# Nanobody mutations at the surface of a DUF3077 protein

The target was a DUF3077 domain-containing protein from Pseudomonadaceae, possibly a single domain of it. The site combined two helical stretches with their adjoining loops. The binder was a 113-residue nanobody, numbered sequentially rather than by an antibody scheme.

Target sequence: MHPSDSFPGFTPLHAGEHGSLLGFRSDAPATELYDEAVQRQCAALSLLCALSGSSNLNELSGEPLSGCMQAIRLLCSDAAGLYSAAWESVQQNPA

Starting nanobody: DVQLVESGGGLVQPGGSLRLSCAASESNINGYVYAWYRQGPGEQRELVAVIFPGGLTRYADSVKGRFTISRDNAKNMVYLLMSNLRPEDTAVYYCNRDKGEPWGQGTQVTVSS

Predicted complex (target, then binder):
């Protein structure tokens, strides 16, 4: 039996992908969600630019390079989720 | 809290056009999400169109291709250009910025022969 709300004030960012551990306030304004998405997108782009400018990329050990790729993947995934959340927030505003 | 004043509504024939305006009390409207909503008689308020800080726009399926949301940051104005109006577009139209912001009085649009 759930109470009227299972997680009052919390919305999961990636239902079924990262579970319910990561998310955002359910009352977060669309502007804030959009800004957080842009921040992550810009961070991923900055990391990609840094990697593409490295002259010794082939000499990096597999683990450091793999970690950078995973960070880019996580940032892009989170940005996509936050863009979707901004859209959902506008649709669910009491209209 | 931002204060939003909607205007430009009226009586129009099917197939007609109207441009709604939303005057915002705060500057830099490009930095915020703005959206138009509408509420028909006995209906819940529904999203019509949204414009995001980066300029991305989205529309309800029922108005795609007929309505255009836009903004003028210098004038602190958000607009909704409505074309090819239909009787089902009859509603009170509201603009709003973000969740938790107060709603204005809205502007009535009536599409009727």
């Amino acid at each position: 039996m759930h109470p009227s709300d299972s997680f009052p004030g919390f919305t999961p960012l990636h239902a079924g992908e990262h579970g319910s551990l990561l998310g955002f306030r359910s009352d977060a304004p669309a502007t804030e969600l959009y800004d957080e998405a842009v921040q992550r997108q810009c961070a991923a782009l900055s990391l990609l630019c840094a990697l593409s400018g490295s002259s010794n990329l082939n000499e990096l050990s597999g683990e450091p390079l793999s970690g950078c790729m995973q960070a880019i993947r996580l940032l892009c995934s989170d940005a996509a989720g936050l863009y979707s959340a901004a859209w959902e927030s506008v649709q669910q505003n009491p209209a | 809290d931002v204060q939003l004043v909607e205007s430009g509504g009226g009586l129009v024939q099917p197939g007609g056009s109207l441009r709604l305006s939303c005057a915002a009390s705060e500057s830099n409207i490009n930095g915020y999400v703005y959206a138009w909503y509408r509420q028909g008689p006995g209906e819940q308020r529904e999203l019509v169109a949204v414009i995001f800080p980066g300029g991305l726009t989205r529309y309800a399926d029922s108005v795609k291709g007929r309505f255009t949301i836009s903004r003028d940051n210098a004038k602190n104005m958000v607009y909704l250009l409505m074309s090819n109006l239909r009787p089902e577009d009859t509603a009170v139209y509201y603009c709003n910025r973000d969740k938790g912001e107060p709603w204005g009085q809205g502007t009535q649009v009536t599409v009727s022969s």

All structures and outcomes came from computational prediction, and none was measured in an experiment. In each round, mutations were made in the best design so far, called the reference, and the variant was compared with it.

In the starting model, CDR1 and CDR3 lay against the target segment around Thr31. CDR2 faced target Tyr34 and Trp87, while the framework reached from target Trp87 to the C-terminal tail.

## Round 1

V33I in CDR1 and G100R in CDR3 were together predicted to destabilize the complex. Ile33 kept valine's contacts with target Ala30 and Thr31 and also reached target Tyr34, whereas position 100 had no steady contact before or after. Target Asn93 lost its hydrogen bonds to binder Tyr37 and Asn96 and gained one to binder Gln44. The extra packing did not yield a net gain, and the starting design remained the reference.

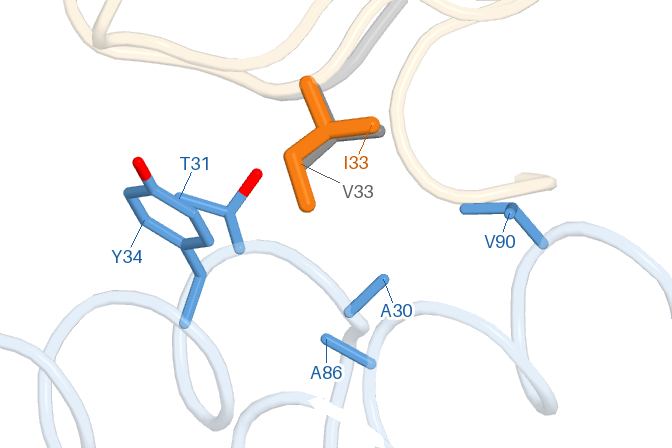
V33I near target Ala30, Thr31 and Tyr34, with the old side chain gray, the new one orange and target residues blue. Each close-up shows one of several predicted models, with close polar atoms joined by dashes; the text counts only contacts that most of the models share.

## Round 2

A35I in CDR1 with D98V in CDR3 was predicted to destabilize the complex strongly. Binder Ala35 had only grazed target Val90, but Asp98 had hydrogen-bonded to target Thr31 and the backbone of Ala30 and Thr31. Valine's side chain cannot form such bonds, a plausible cause, although a bulkier residue 35 may also have interfered. No reliable pose emerged, and both mutations were dropped.

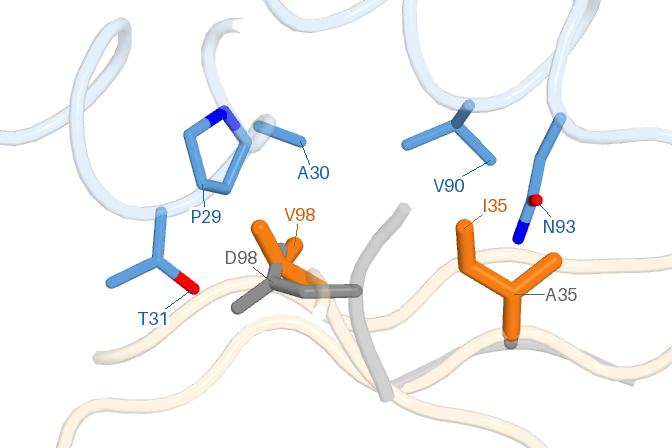
D98V and A35I overlaid on the reference pose, near target Ala30, Thr31 and Val90.

## Round 3

Strong destabilization was predicted for R58N in CDR2 with K99R in CDR3. Binder Arg58 had rested against target Trp87, and Lys99 had contacted target Asp27 and the backbone of Ser26. Asparagine offers much less length to lay against an aromatic ring. However, the variant could not be placed confidently, so the cause stayed open, and it was discarded.

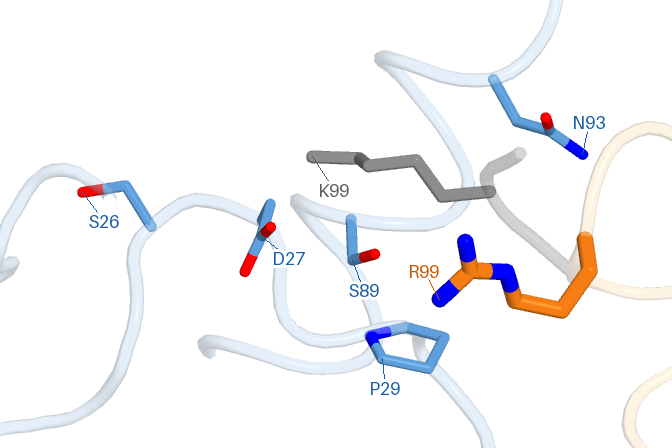
K99R near target Ser26, Asp27 and Pro29.

## Round 4

The CDR2 pair V50L and F52L was predicted to destabilize the complex severely. Binder Val50 had packed against target Trp87 and Val90, and Phe52 against target Tyr34 and Trp87. Both replacements were hydrophobic, which suggested that shape, perhaps the flat phenylalanine ring, mattered beyond hydrophobicity. The binding mode became uncertain, and neither mutation was kept.

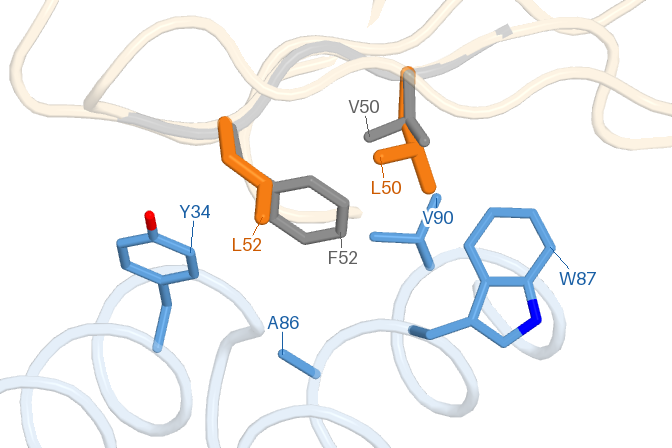
F52L and V50L overlaid on the reference pose, near target Tyr34, Trp87 and Val90.

## Round 5

F52V and G54L, both in CDR2, were predicted to destabilize the complex greatly. Binder Gly54 had only brushed target Tyr34, while valine at 52 was probably too short to span target Tyr34 and Trp87 as phenylalanine had. Without a dependable pose, the two effects could not be separated. The reference stood.

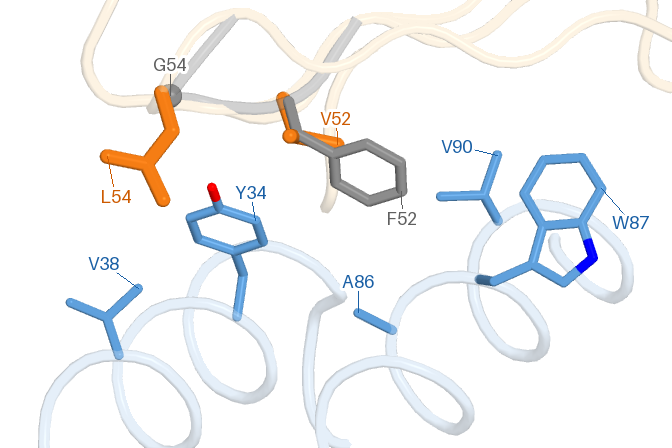
F52V and G54L overlaid on the reference pose, near target Tyr34, Val38 and Trp87.

## Round 6

Pairing G54L with T57I in CDR2 led to a large predicted destabilization. Binder Gly54 had made only marginal contact with target Tyr34, and Thr57 had no steady partner on the target, so lost contacts did not explain the result. The variant lacked a convincing pose and was set aside.

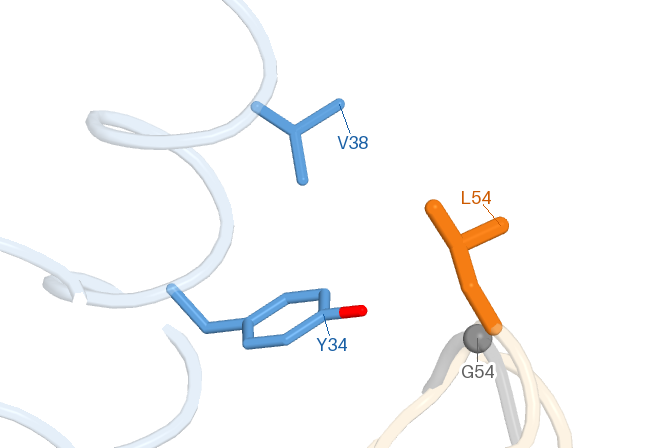
G54L near target Tyr34 and Val38.

## Round 7

G31K in CDR1 with G100R in CDR3 was predicted to stabilize the complex. Like the glycines they replaced, Lys31 only skimmed target Thr31 and Arg100 had no steady contact. Elsewhere, binder Asp98 gained packing against target Thr31 and binder Arg45 against target Pro94, while target Asn93 again traded binder Tyr37 and Asn96 for Gln44. That trade had also accompanied the loss in round 1, so the benefit had no clear structural explanation. Both mutations entered the reference.

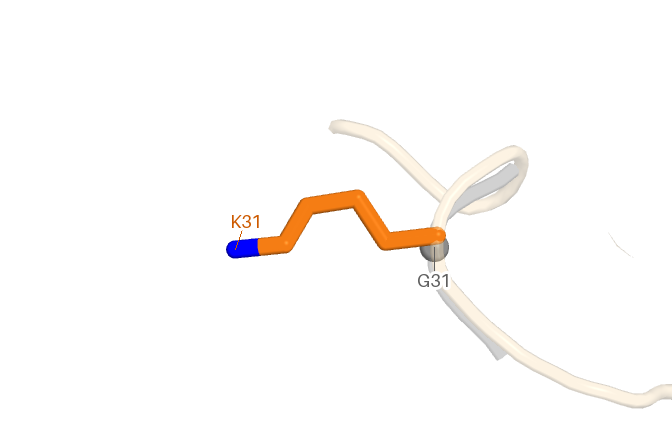
G31K, with no target residue close enough to be drawn.

## Round 8

The prediction for V33I in CDR1 with G54L in CDR2 was a less stable complex. Ile33 again added packing against target Tyr34. Leu54 packed there too, replacing a backbone hydrogen bond that Gly54 made in this reference, and binder Tyr37 lost contact with target Pro94. These losses may have outweighed the added hydrophobic contact. The pair was not retained.

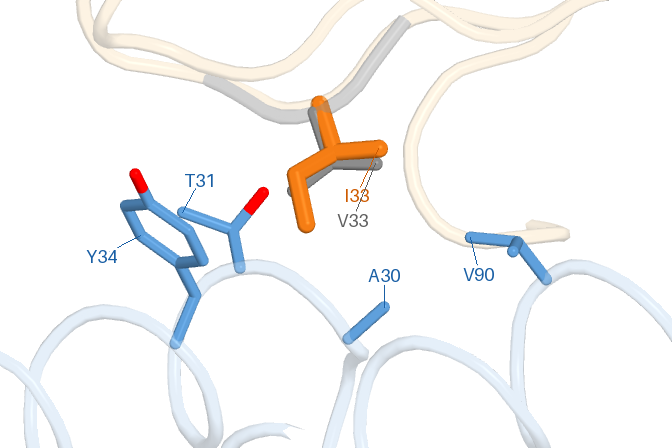
V33I near target Ala30, Thr31 and Tyr34.

## Round 9

P53G and Y59W in CDR2, with D98L and K99Y in CDR3, were predicted to destabilize the complex sharply. Binder Pro53 had packed against target Tyr34, Tyr59 had grazed target Trp87, and Lys99 now bonded to the backbone of target Ser89 and Gln92. Leucine could not reproduce the polar bonds of Asp98 around target Thr31, though any of the mutations might have contributed. No credible pose was found, and all were dropped.

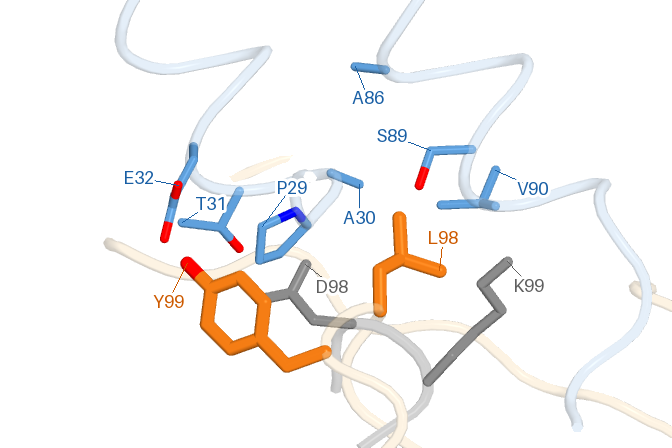
D98L and K99Y overlaid on the reference pose, near target Ala30, Thr31 and Ser89.

## Round 10

Y59L in CDR2 with D98T in CDR3 was also predicted to destabilize the complex strongly, leaving the pose unresolved. Because binder Tyr59 made little contact with target Trp87, the loss of Asp98 was the likelier cause. Threonine is polar, but its hydroxyl probably could not replace a carboxylate accepting several hydrogen bonds around target Thr31. The reference was unchanged.

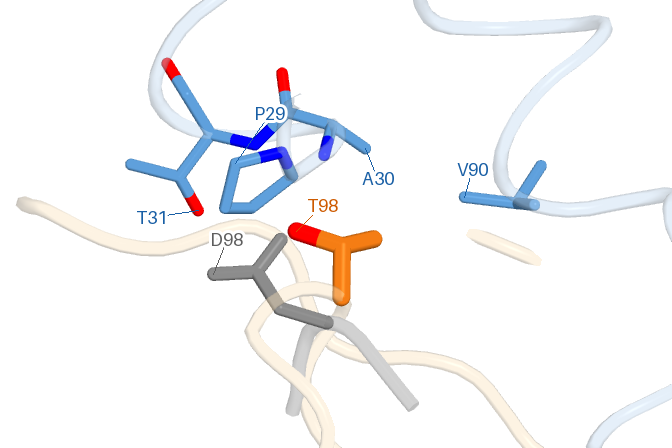
D98T overlaid on the reference pose, near target Pro29, Ala30 and Thr31.

## Round 11

A much less stable complex was predicted for Y32T in CDR1 with F52N, P53V and R58T in CDR2. Binder Tyr32 had packed against target Thr31, while the CDR2 residues had together covered target Tyr34, Ala86 and Trp87. Replacing rings and a long side chain probably removed much of that contact surface. The variant had no trustworthy pose and was rejected.

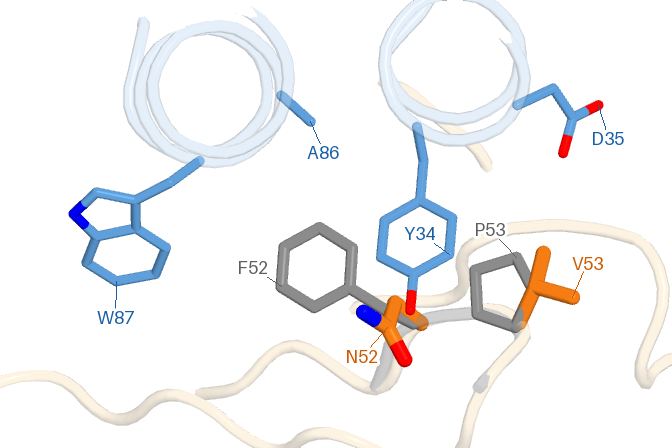
F52N and P53V overlaid on the reference pose, near target Tyr34, Ala86 and Trp87.

## Round 12

I29V and V33I in CDR1, R58K in CDR2 and K99N in CDR3 were jointly predicted to stabilize the complex. Binder position 29 stayed out of steady contact, Ile33 reached target Tyr34, and Lys58 preserved the packing on target Trp87. Asn99 kept the backbone bonds to target Ser89 and Gln92 and added packing against Val90.

Binder Arg100 now bonded to the backbone of target Asp27 and Ala28 and packed against Pro29, although binder Leu47 lost target Gln91. Broader CDR3 engagement may have explained the gain, but no mutation was isolated. All four were carried forward.

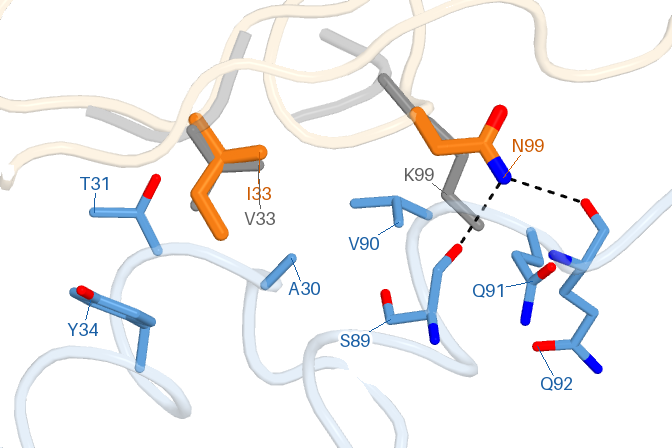
K99N and V33I near target Thr31, Tyr34, Ser89, Val90 and Gln92.

## Round 13

Stabilization was predicted for G54L with L56E in CDR2. Where binder Gly54 had only grazed target Tyr34, Leu54 packed against both Tyr34 and Val38, a suitable hydrophobic surface. Position 56 had no steady contact with either side chain. G54L had appeared in three unfavorable variants, so any benefit probably depended on the surrounding sequence, and Glu56 may have contributed. This variant became the reference.

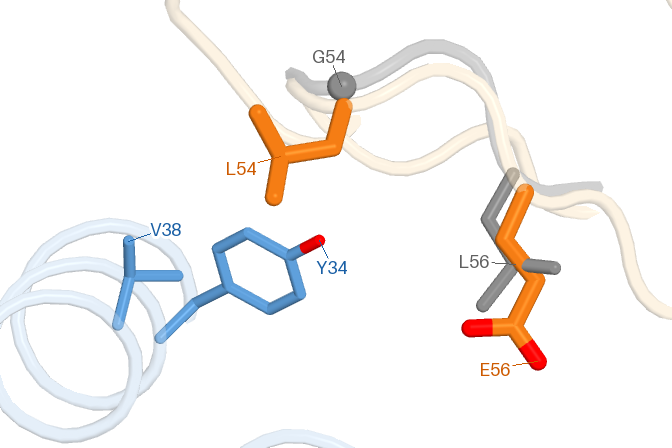
G54L and L56E, with target Tyr34 and Val38.

## Round 14

N28I in CDR1 with N99G in CDR3 was predicted to destabilize the complex. Binder position 28 had no steady contact in either form. Gly99 lost the hydrogen bonds to target Ser89 and Gln92 and only brushed Val90 and Gln92. New packing between binder Asp98 and target Ala30 apparently did not compensate, and the reference was retained.

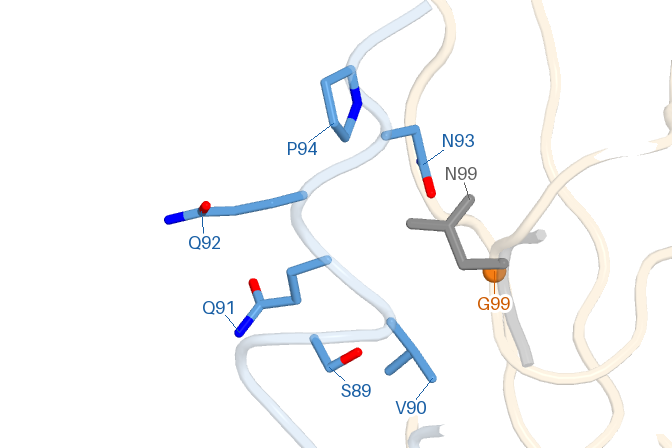
N99G near target Ser89, Val90 and Gln92.

## Round 15

Y32H in CDR1, L54M and K58Q in CDR2, and N99S in CDR3 were predicted to destabilize the complex markedly. The pose shifted. Gln58 still packed against target Trp87, and Met54 kept target Val38 while exchanging packing on Tyr34 for a backbone bond. Ser99 gave up asparagine's contacts and touched target Pro94 instead.

His32 lost target Thr31, and binder Ile33 and Asp98 each lost a hydrogen bond to that residue. This loosening probably outweighed new framework packing near target Val90 and Pro94. None of the mutations was kept.

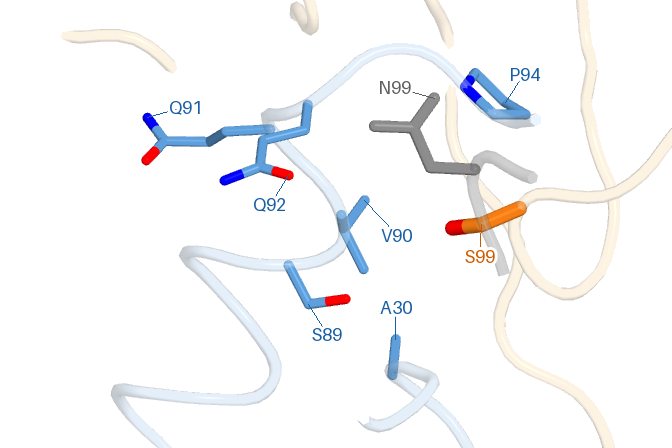
N99S near target Ser89, Val90, Gln92 and Pro94.

## Round 16

With P53S in CDR2 and R100Y in CDR3, the complex was predicted to be destabilized. Ser53 retained only a glancing contact with target Tyr34, where proline had packed. Tyr100 lost arginine's bond to the backbone of target Asp27 and scarcely reached Pro29. Packing on target Val90 passed from binder Asn99 to Leu47 and Val50. Either weakened site could have accounted for the decline, and the variant was dropped.

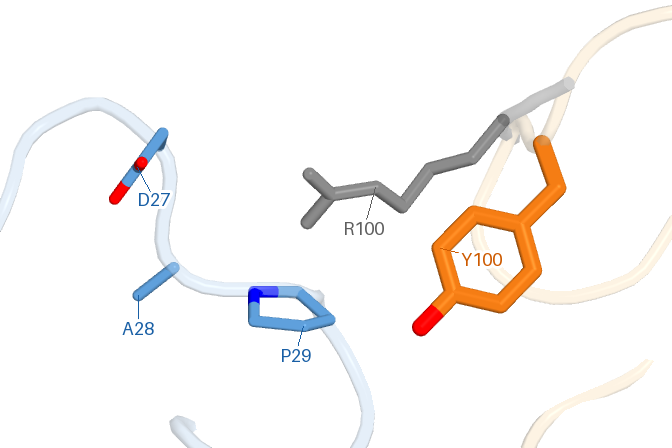
R100Y near target Asp27, Ala28 and Pro29.

## Round 17

K31R in CDR1, V50L and L54F in CDR2, and N99P in CDR3 produced a large predicted destabilization. Binder Lys31 and Val50 had made only light contacts, whereas Leu54 had packed against target Tyr34 and Val38. Proline at 99 lacks a hydrogen-bond donor for the backbone of target Ser89 and Gln92 and could also distort CDR3. With no reliable pose, these causes could not be distinguished, and the reference stayed.

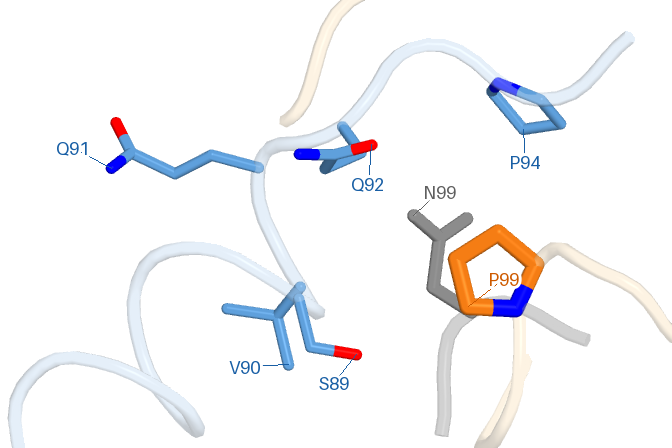
N99P overlaid on the reference pose, near target Ser89, Val90 and Gln92.

## Round 18

K58L in CDR2 with D98V in CDR3 was predicted to destabilize the complex heavily. Leucine shortened the binder side chain lying against target Trp87 and removed its charge, while valine removed the carboxylate bonded to target Thr31. As with every earlier replacement of Asp98, no well-defined pose emerged. Both mutations were discarded.

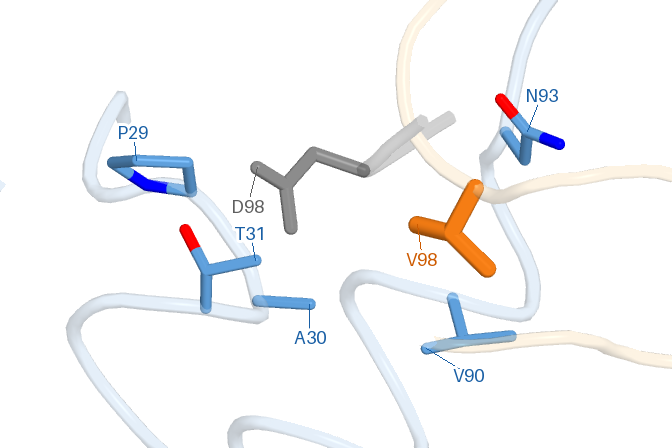
D98V near target Pro29, Ala30 and Thr31.

## What the predictions favored

The best design came from round 13 and carried I29V, G31K, V33I, G54L, L56E, R58K, K99N and G100R. It was predicted to form a far more stable complex than the starting nanobody, with moderate confidence in the modelled interface.

Final nanobody: DVQLVESGGGLVQPGGSLRLSCAASESNVNKYIYAWYRQGPGEQRELVAVIFPLGETKYADSVKGRFTISRDNAKNMVYLLMSNLRPEDTAVYYCNRDNREPWGQGTQVTVSS

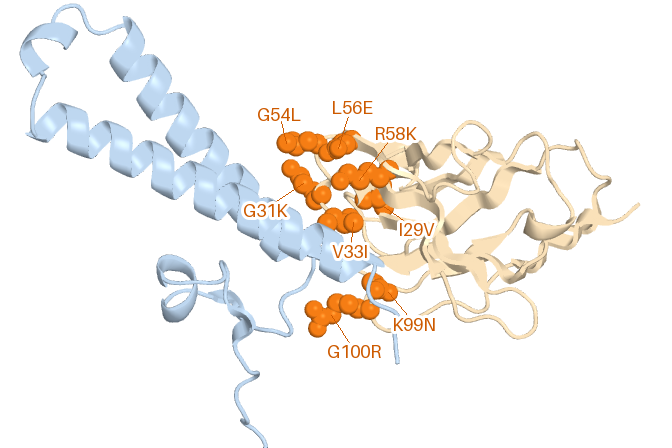
The whole final complex, with the target pale blue, the binder pale orange and side chains that differ from the start as orange spheres.

The predictions favored a binder that enclosed target Thr31 with an aspartate at 98, a tyrosine at 32 and a branched hydrophobic residue at 33. Target Tyr34 suited the rings of binder Phe52 and Pro53, with Leu54 extending the packing to target Val38 in the final background. Target Trp87 was covered by binder Leu47 and a long, basic side chain at 58.

The flanking contacts were largely polar. Binder Asn99 bonded to the backbone of target Ser89 and Gln92, and binder Arg100 to that of target Asp27. In the framework, Tyr37 bonded to the backbone of target Val90 and Gln44 to target Asn93.

Because mutations were always combined, these preferences remained inferences. The predictions most consistently disfavored replacing binder Asp98 or Phe52. They also argued against shorter, uncharged residues at 58, glycine, serine or proline at 99, and assuming that added hydrophobic contact would by itself stabilize the complex.